The starting design is a helical minibinder of 69 residues with no settled position on its target, a RimJ/RimL family protein N-acetyltransferase from Chitinophagaceae. All structures here are computed rather than measured, as is every judgement of whether a swap strengthens, weakens or preserves binding.

The target sequence is: MPSCLHRMAFFMTMNEYLFSSDRLLFRQFTIDDAALIHEMNSHSLVLKYVHELPSTPESALTRLQNSILPHYQQYGYGRWAVYLKESNSFIGWCGLKYRAERKETDLGYRFMPSYWGKGFATEAAITCLQYGLHKLQLNRITATAHIENIASLRILEKCGMQYLHNDKVDNCPVKCFEIFRSA

The starting binder sequence is: MLTEEEKAYIRRKIIKFGLGRYMDPGTDLDSFSDERLLDVFLWLYQAEDRADDPQAQRLAAAAIAVSSR

This is the structural model for those sequences.
């Protein structure tokens, strides 16, 4: 019976994840994940090109309660917690957010600096795009990156997203990209 | 802070992966401070898979540590 319980717990842990890639597992955040959000958004390098204040425990919980969790309920998708299969470590988030004012679904991601340089952001972004376009049947996904954010621009190109035009978002100059379902 | 060999390594990476794509091809990399070199290197590194390059990993770790102070 102990062996059976361990196998059942393993299967239930596997069933908590929505989808995976070669090296990564993706799950929804839960209300218990405020510390992960806080840790991710406490790195100055992570926030360099976003218009956000440094995280506090309170602001991380507020983001979960007022933005992340409601988005799953309203749209059936959102920003997902990303785990490395090998170590079962949280490494960042990647996902899709609906922008009602633009009627667009936007790809976004943030990864902890210690996990940079290993291809994880590109792998996650491709996987989220494929999930959104083919599993969720979205017609089009967009993305923006600050014009000076060389890392993000290169990741978006590697994902096969096509450059559209420049724009301003929150008074920040950005490049805009898109990708469509099906060739 | 950076040795001359480390600066040369970083400049080669910026030339190979950054100039003409994300920076003006006429950019004078010799004028960059050590801090600026590390900053640009780190952003190129973030988007790459350098798991097989210990020098890149060491330099990226140093850049992260400086930026976290």
């Amino acid at each position: 019976m102990p062996s059976c319980l361990h196998r059942m717990a393993f299967f239930m842990t596997m069933n908590e994840y929505l989808f995976s890639s070669d090296r990564l597992l993706f799950r929804q955040f839960t209300i218990d994940d405020a510390a992960l959000i806080h840790e991710m958004n406490s790195h100055s390098l992570v926030l360099k090109y976003v218009h956000e204040l440094p995280s506090t425990p309170e602001s991380a919980l507020t983001r979960l309660q007022n933005s992340i969790l409601p988005h799953y309920q309203q749209y059936g998708y959102g920003r997902w917690a990303v785990y490395l299969k090998e170590s079962n470590s949280f490494i960042g988030w990647c996902g899709l957010k609906y922008r009602a004012e633009r009627k667009e679904t936007d790809l976004g991601y943030r990864f902890m600096p210690s996990y940079w340089g290993k291809g994880f952001a590109t792998e996650a972004a491709i996987t989220c795009l494929q999930y959104g376009l083919h599993k969720l049947q979205l017609n089009r996904i967009t993305a923006t990156a600050h014009i000076e954010n060389i890392a993000s621009l290169r990741i978006l190109e590697k994902c096969g997203m096509q450059y559209l035009h420049n724009d301003k978002v929150d008074n920040c100059p950005v490049k805009c990209f898109e990708i469509f379902r099906s060739a | 802070m950076l040795t001359e060999e480390e600066k040369a390594y970083i400049r080669r990476k910026i030339i190979k992966f950054g100039l003409g794509r994300y920076m003006d091809p006429g950019t004078d990399l010799d004028s960059f401070s050590d801090e600026r070199l590390l900053d640009v290197f780190l952003w190129l590194y973030q988007a790459e898979d350098r798991a097989d390059d210990p020098q890149a990993q060491r330099l990226a770790a140093a850049a992260i540590a400086v930026s976290s102070r």

Each trial makes one swap in the template, meaning the best binder so far, and the variant takes over that role only if it ranks higher.

The first trial makes the swap F17R in the binder's first helix, and according to the structural model it decreases binding to the target. An aromatic, hydrophobic side chain gives way to a flexible, positively charged one. Neither design can be placed reliably, so no contact explains the loss, and Phe17 stays.

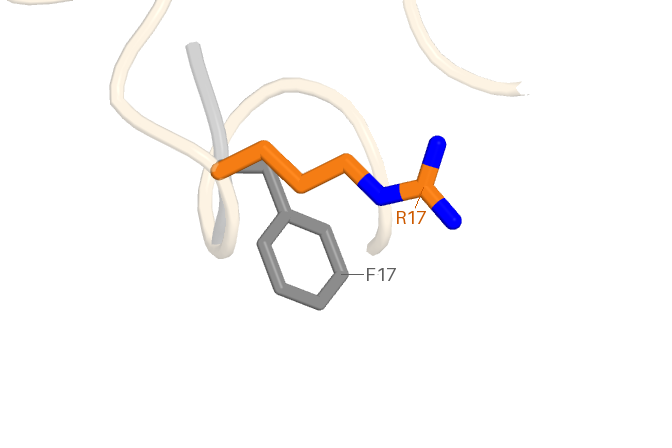
F17R is shown with the old binder laid onto the new pose, the old side chain gray and the new one orange; target residues, blue in close-ups, are too distant to be drawn. The close-ups each come from a single predicted structure, whose polar contacts are dashed; the discussion ignores those that don't recur across predictions.

With A47L, in the second helix, the binder's predicted hold on the target is looser than the template's. Leucine is much bulkier than alanine and may need more room than this position offers, although the docking is too uncertain to show this.

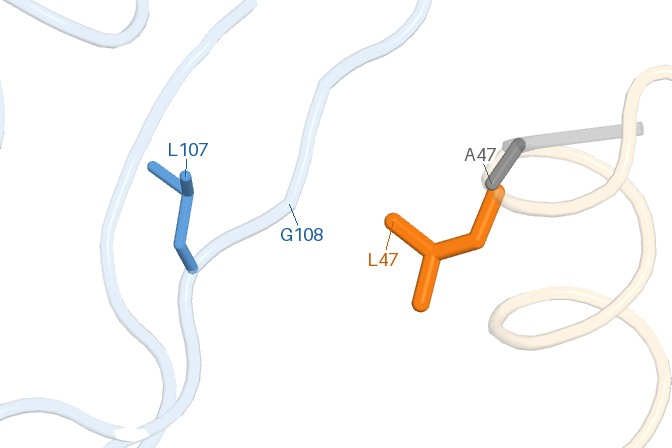
A47L is shown with target Leu107 and Gly108, the old binder laid onto the new pose.

The R21Q variant, altered in a binder loop, is predicted to be neither appreciably stronger nor weaker than the template. Glutamine removes a positive charge while remaining polar. There are no dependable contacts to compare, and the template keeps Arg21.

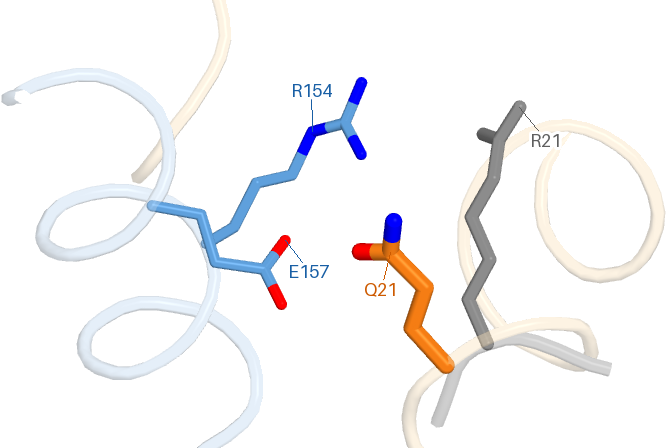
R21Q is shown with target Arg154 and Glu157.

The D49H swap, in the loop after the second helix, is expected to leave the binder less able to bind the target. A small acidic group becomes a larger, mostly neutral ring. With the binding mode unresolved, the effects of charge and shape cannot be separated.

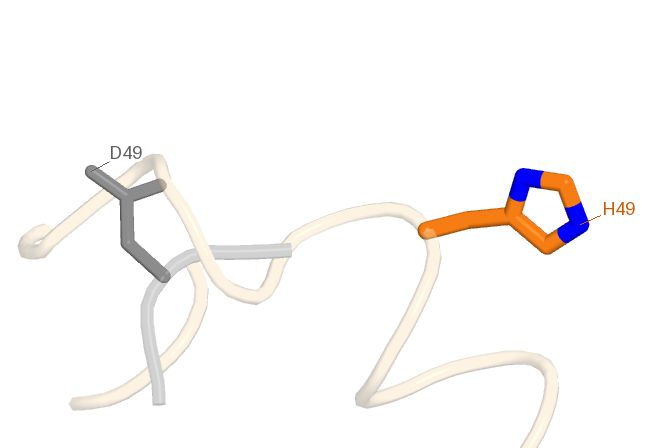
D49H is shown with the old binder laid onto the new pose and no target residue near enough to draw.

According to the structural model, E48Y in the same loop decreases binding. This swap also trades a carboxylate for a ring, which suggests that negative charge is useful in this stretch, though no trustworthy contacts are available to confirm it.

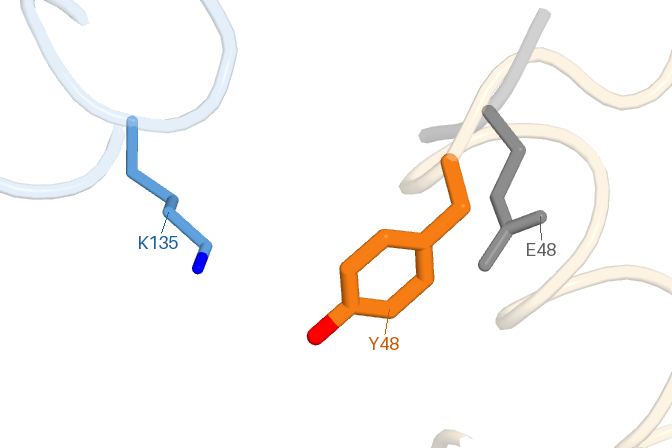
E48Y is shown with target Lys135, the old binder laid onto the new pose.

Judged against the template, the A47Y variant's modelled hold on the target is looser. Its placement is again uncertain. Since an aliphatic and an aromatic replacement both fare worse than alanine, the simplest inference is that binder position 47 suits a small side chain.

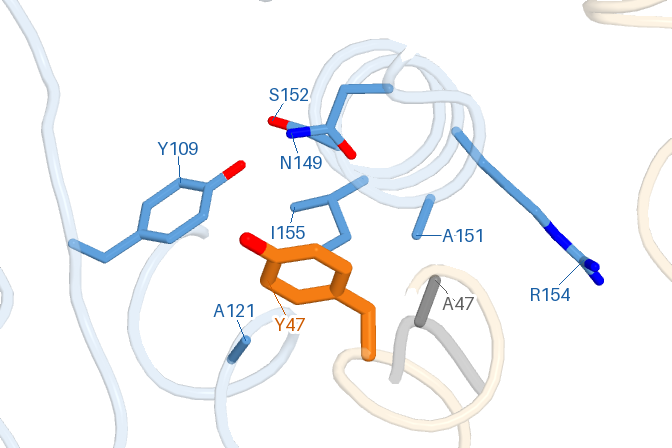
A47Y is shown with target residues including Asn149, Ala151, Arg154 and Ile155.

The S67L variant changes the template's third helix and is predicted to be the stronger binder. The complex now takes on a defined arrangement, in which binder Leu67 only grazes target Ser44 and Leu45. Such light contact hardly explains the gain. Leucine favors helices more than serine does, so it may steady the end of this helix as well as adding some hydrophobic surface. S67L is carried forward into the template.

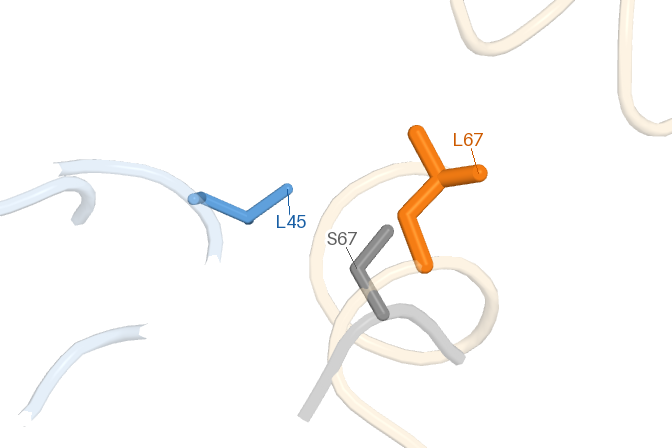
S67L is shown with target Leu45.

The Q46I swap, in the second helix, is expected to leave the binder far less able to bind. In the template, Gln46 rests against target Trp116 and Ala151, whereas the variant has no reliable placement. Isoleucine branches close to the backbone and probably cannot fit against these residues as the longer, more flexible glutamine does. A nonpolar patch does not necessarily reward a more hydrophobic side chain if the shape differs.

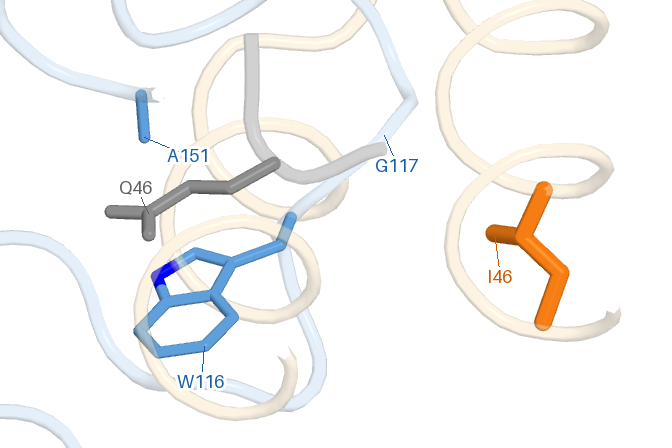
Q46I is shown with target Trp116, Gly117 and Ala151, the variant laid onto the earlier design's pose.

According to the structural model, I64K in the third helix greatly decreases binding. Binder Ile64 lies against target Leu45 and Pro113, and with lysine in its place the docking becomes uncertain. Both partners are nonpolar, so the likely cost is that of bringing a charge onto a surface that cannot compensate for the water it must shed.

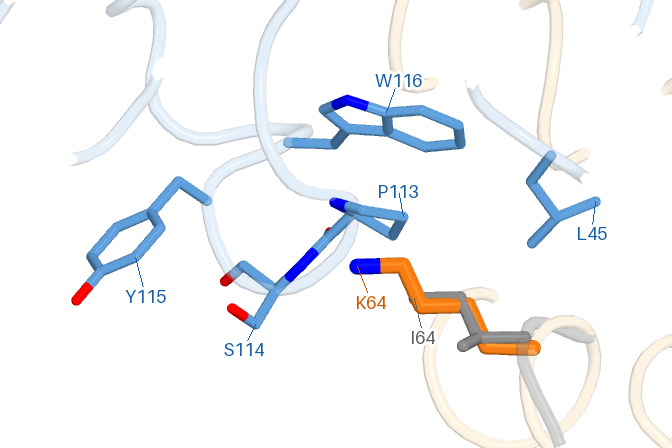
I64K is shown with target residues including Leu45, Pro113 and Trp116, the variant laid onto the earlier design's pose.

With Y22E, in the loop after the first helix, the predicted hold on the target is far looser than the template's. Binder Tyr22 covers target Ile150 and Leu153 and forms a hydrogen bond with Glu157, while the variant finds no clear position. Glutamate lacks the ring that meets the two hydrophobic residues, and it would bring a negative charge toward an acidic partner. Either change could contribute to the loss.

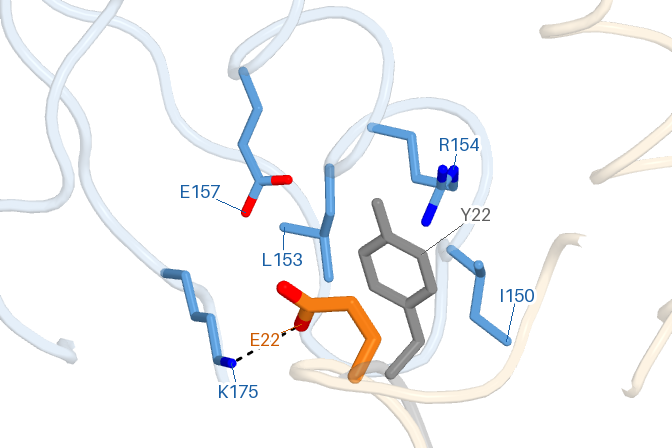
Y22E is shown with target Ile150, Leu153, Arg154, Glu157 and Lys175.

The R50D variant, altered in the loop after the second helix, is computed to be a stronger binder than the template. Both Arg50 and Asp50 form a main-chain hydrogen bond with the backbone of target Gly117, but in the variant binder Tyr45 also bonds backbone to backbone with that glycine. Aspartate may help this segment settle into place, and its charge may be better suited to the neighborhood of target Lys118, although it forms no salt bridge. The template now carries S67L and R50D.

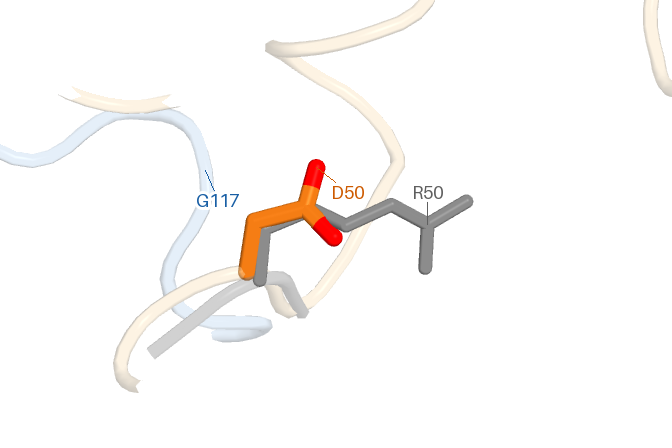
R50D is shown with target Gly117.

The I64F swap is expected to leave the binder less able to bind the target. Phe64 meets the same target residues as Ile64, Leu45 and Pro113, but elsewhere binder Glu48 loses its packing against target Arg154. The larger ring may shift the binder enough to disturb another part of the interface. Taken with the lysine result, this suggests that position 64 needs both nonpolar character and moderate size.

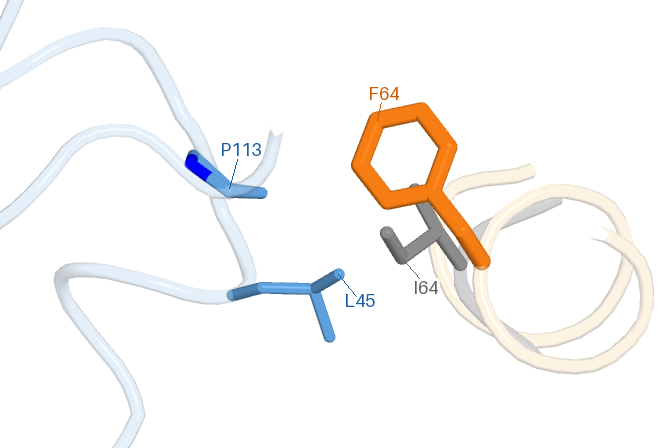
I64F is shown with target Leu45 and Pro113.

E48Y is tried again on the current template, and according to the structural model it greatly decreases binding. Here binder Glu48 forms salt bridges with target Arg154 and Lys158, lies along Arg154, and makes backbone hydrogen bonds with Lys118 and Gly119. The tyrosine variant cannot be docked with any certainty. A neutral ring cannot replace the salt bridges, which probably also help to align the backbone bonds. This offers a plausible reading of the earlier E48Y result too.

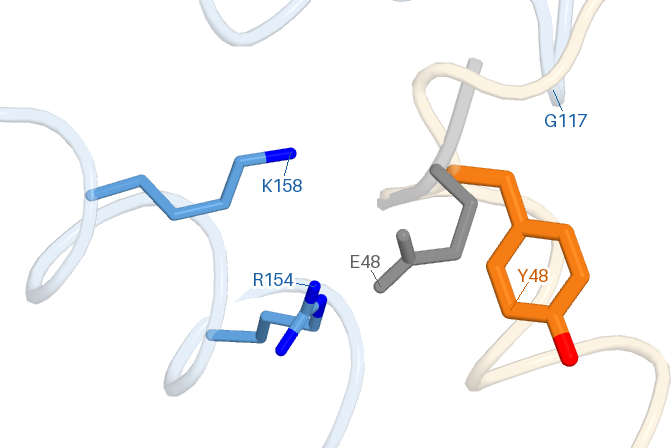
E48Y is shown with target Gly117, Arg154 and Lys158.

Judged against the template, the L42K variant's modelled hold is much looser. Leu42, in the binder's second helix, sits against target Trp116, and the complex loses its defined arrangement after the swap. Lysine presumably offers the indole ring a poorer hydrophobic partner, and its charge may be unwelcome on a target surface that already bears several basic residues.

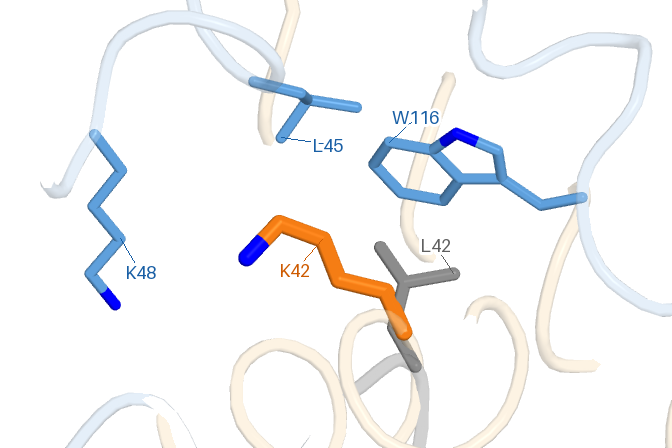
L42K is shown with target Leu45, Lys48 and Trp116.

The W43Q variant, also altered in the template's second helix, is predicted to be by far the stronger binder. Binder Trp43 leans on target Lys48, Tyr49 and Trp116. Gln43 instead fits against Tyr49 and Ile150, forming hydrogen bonds with Tyr49 and with the backbone of Ile150. The slimmer amide appears to satisfy polar groups that the bulky indole does not, and the variant gains even though binder Phe17 no longer contacts target Arg154. W43Q is retained.

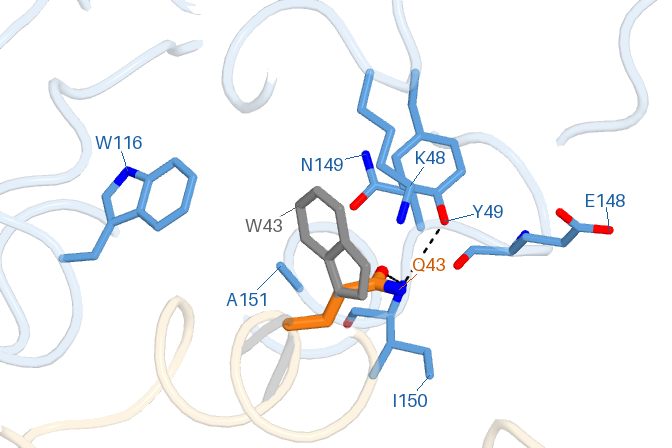
W43Q is shown with target residues including Lys48, Tyr49, Trp116 and Ile150.

The best design overall combines W43Q, R50D and S67L. It ranks far above the start in predicted binding, and its interface is modelled with confidence.

Its sequence is: MLTEEEKAYIRRKIIKFGLGRYMDPGTDLDSFSDERLLDVFLQLYQAEDDADDPQAQRLAAAAIAVLSR

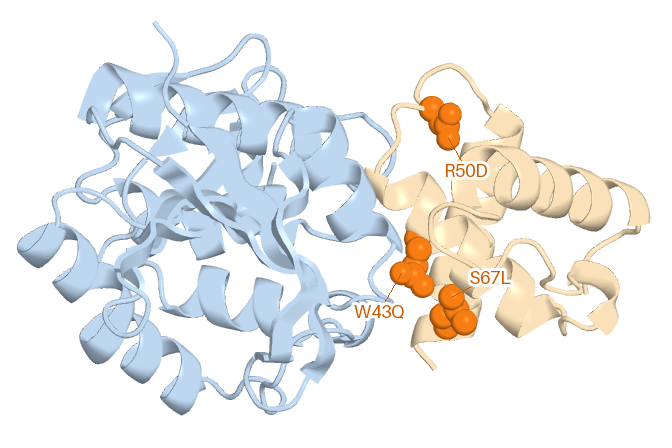
The whole final complex is shown with the target pale blue, the binder pale orange and the side chains changed by W43Q, R50D and S67L as orange spheres.

The predictions favor a binder whose second helix fits closely across target Trp116, Ile150 and Ala151. On that helix they prefer hydrophobic leucine at position 42, hydrogen-bonding glutamine at 43 and glutamine rather than isoleucine at 46. Binder Ala47 nestles against target Ala151, Arg154 and Ile155, consistent with a need to stay small, although its larger replacements are tested only on the starting design.

In the following loop, the predictions favor acidic residues at binder positions 48 to 50. These run along target Gly117, Lys118 and Gly119, with Glu48 reaching the positive charges of Arg154 and Lys158. Elsewhere, binder Tyr22 supplies a ring for target Ile150 and Leu153 and a hydrogen bond for Glu157, while binder Ile64 supplies a mid-sized aliphatic group for target Leu45 and Pro113. Binder Asp39 and Arg21 form salt bridges with target Lys48 and Glu157 respectively, but the first is untested and replacing the second makes little difference in the starting design. Leucine is preferred to serine at binder position 67, perhaps indirectly, as it lies outside the main interface.

The changes to avoid, on these predictions, are charge at the binder's packing positions 22, 42 and 64, arginine in place of Phe17, added bulk at 47 or 64, and rings in place of the acids at 48 and 49. This target appears to reward side chains matched to the local shape and polarity more than hydrophobic size alone.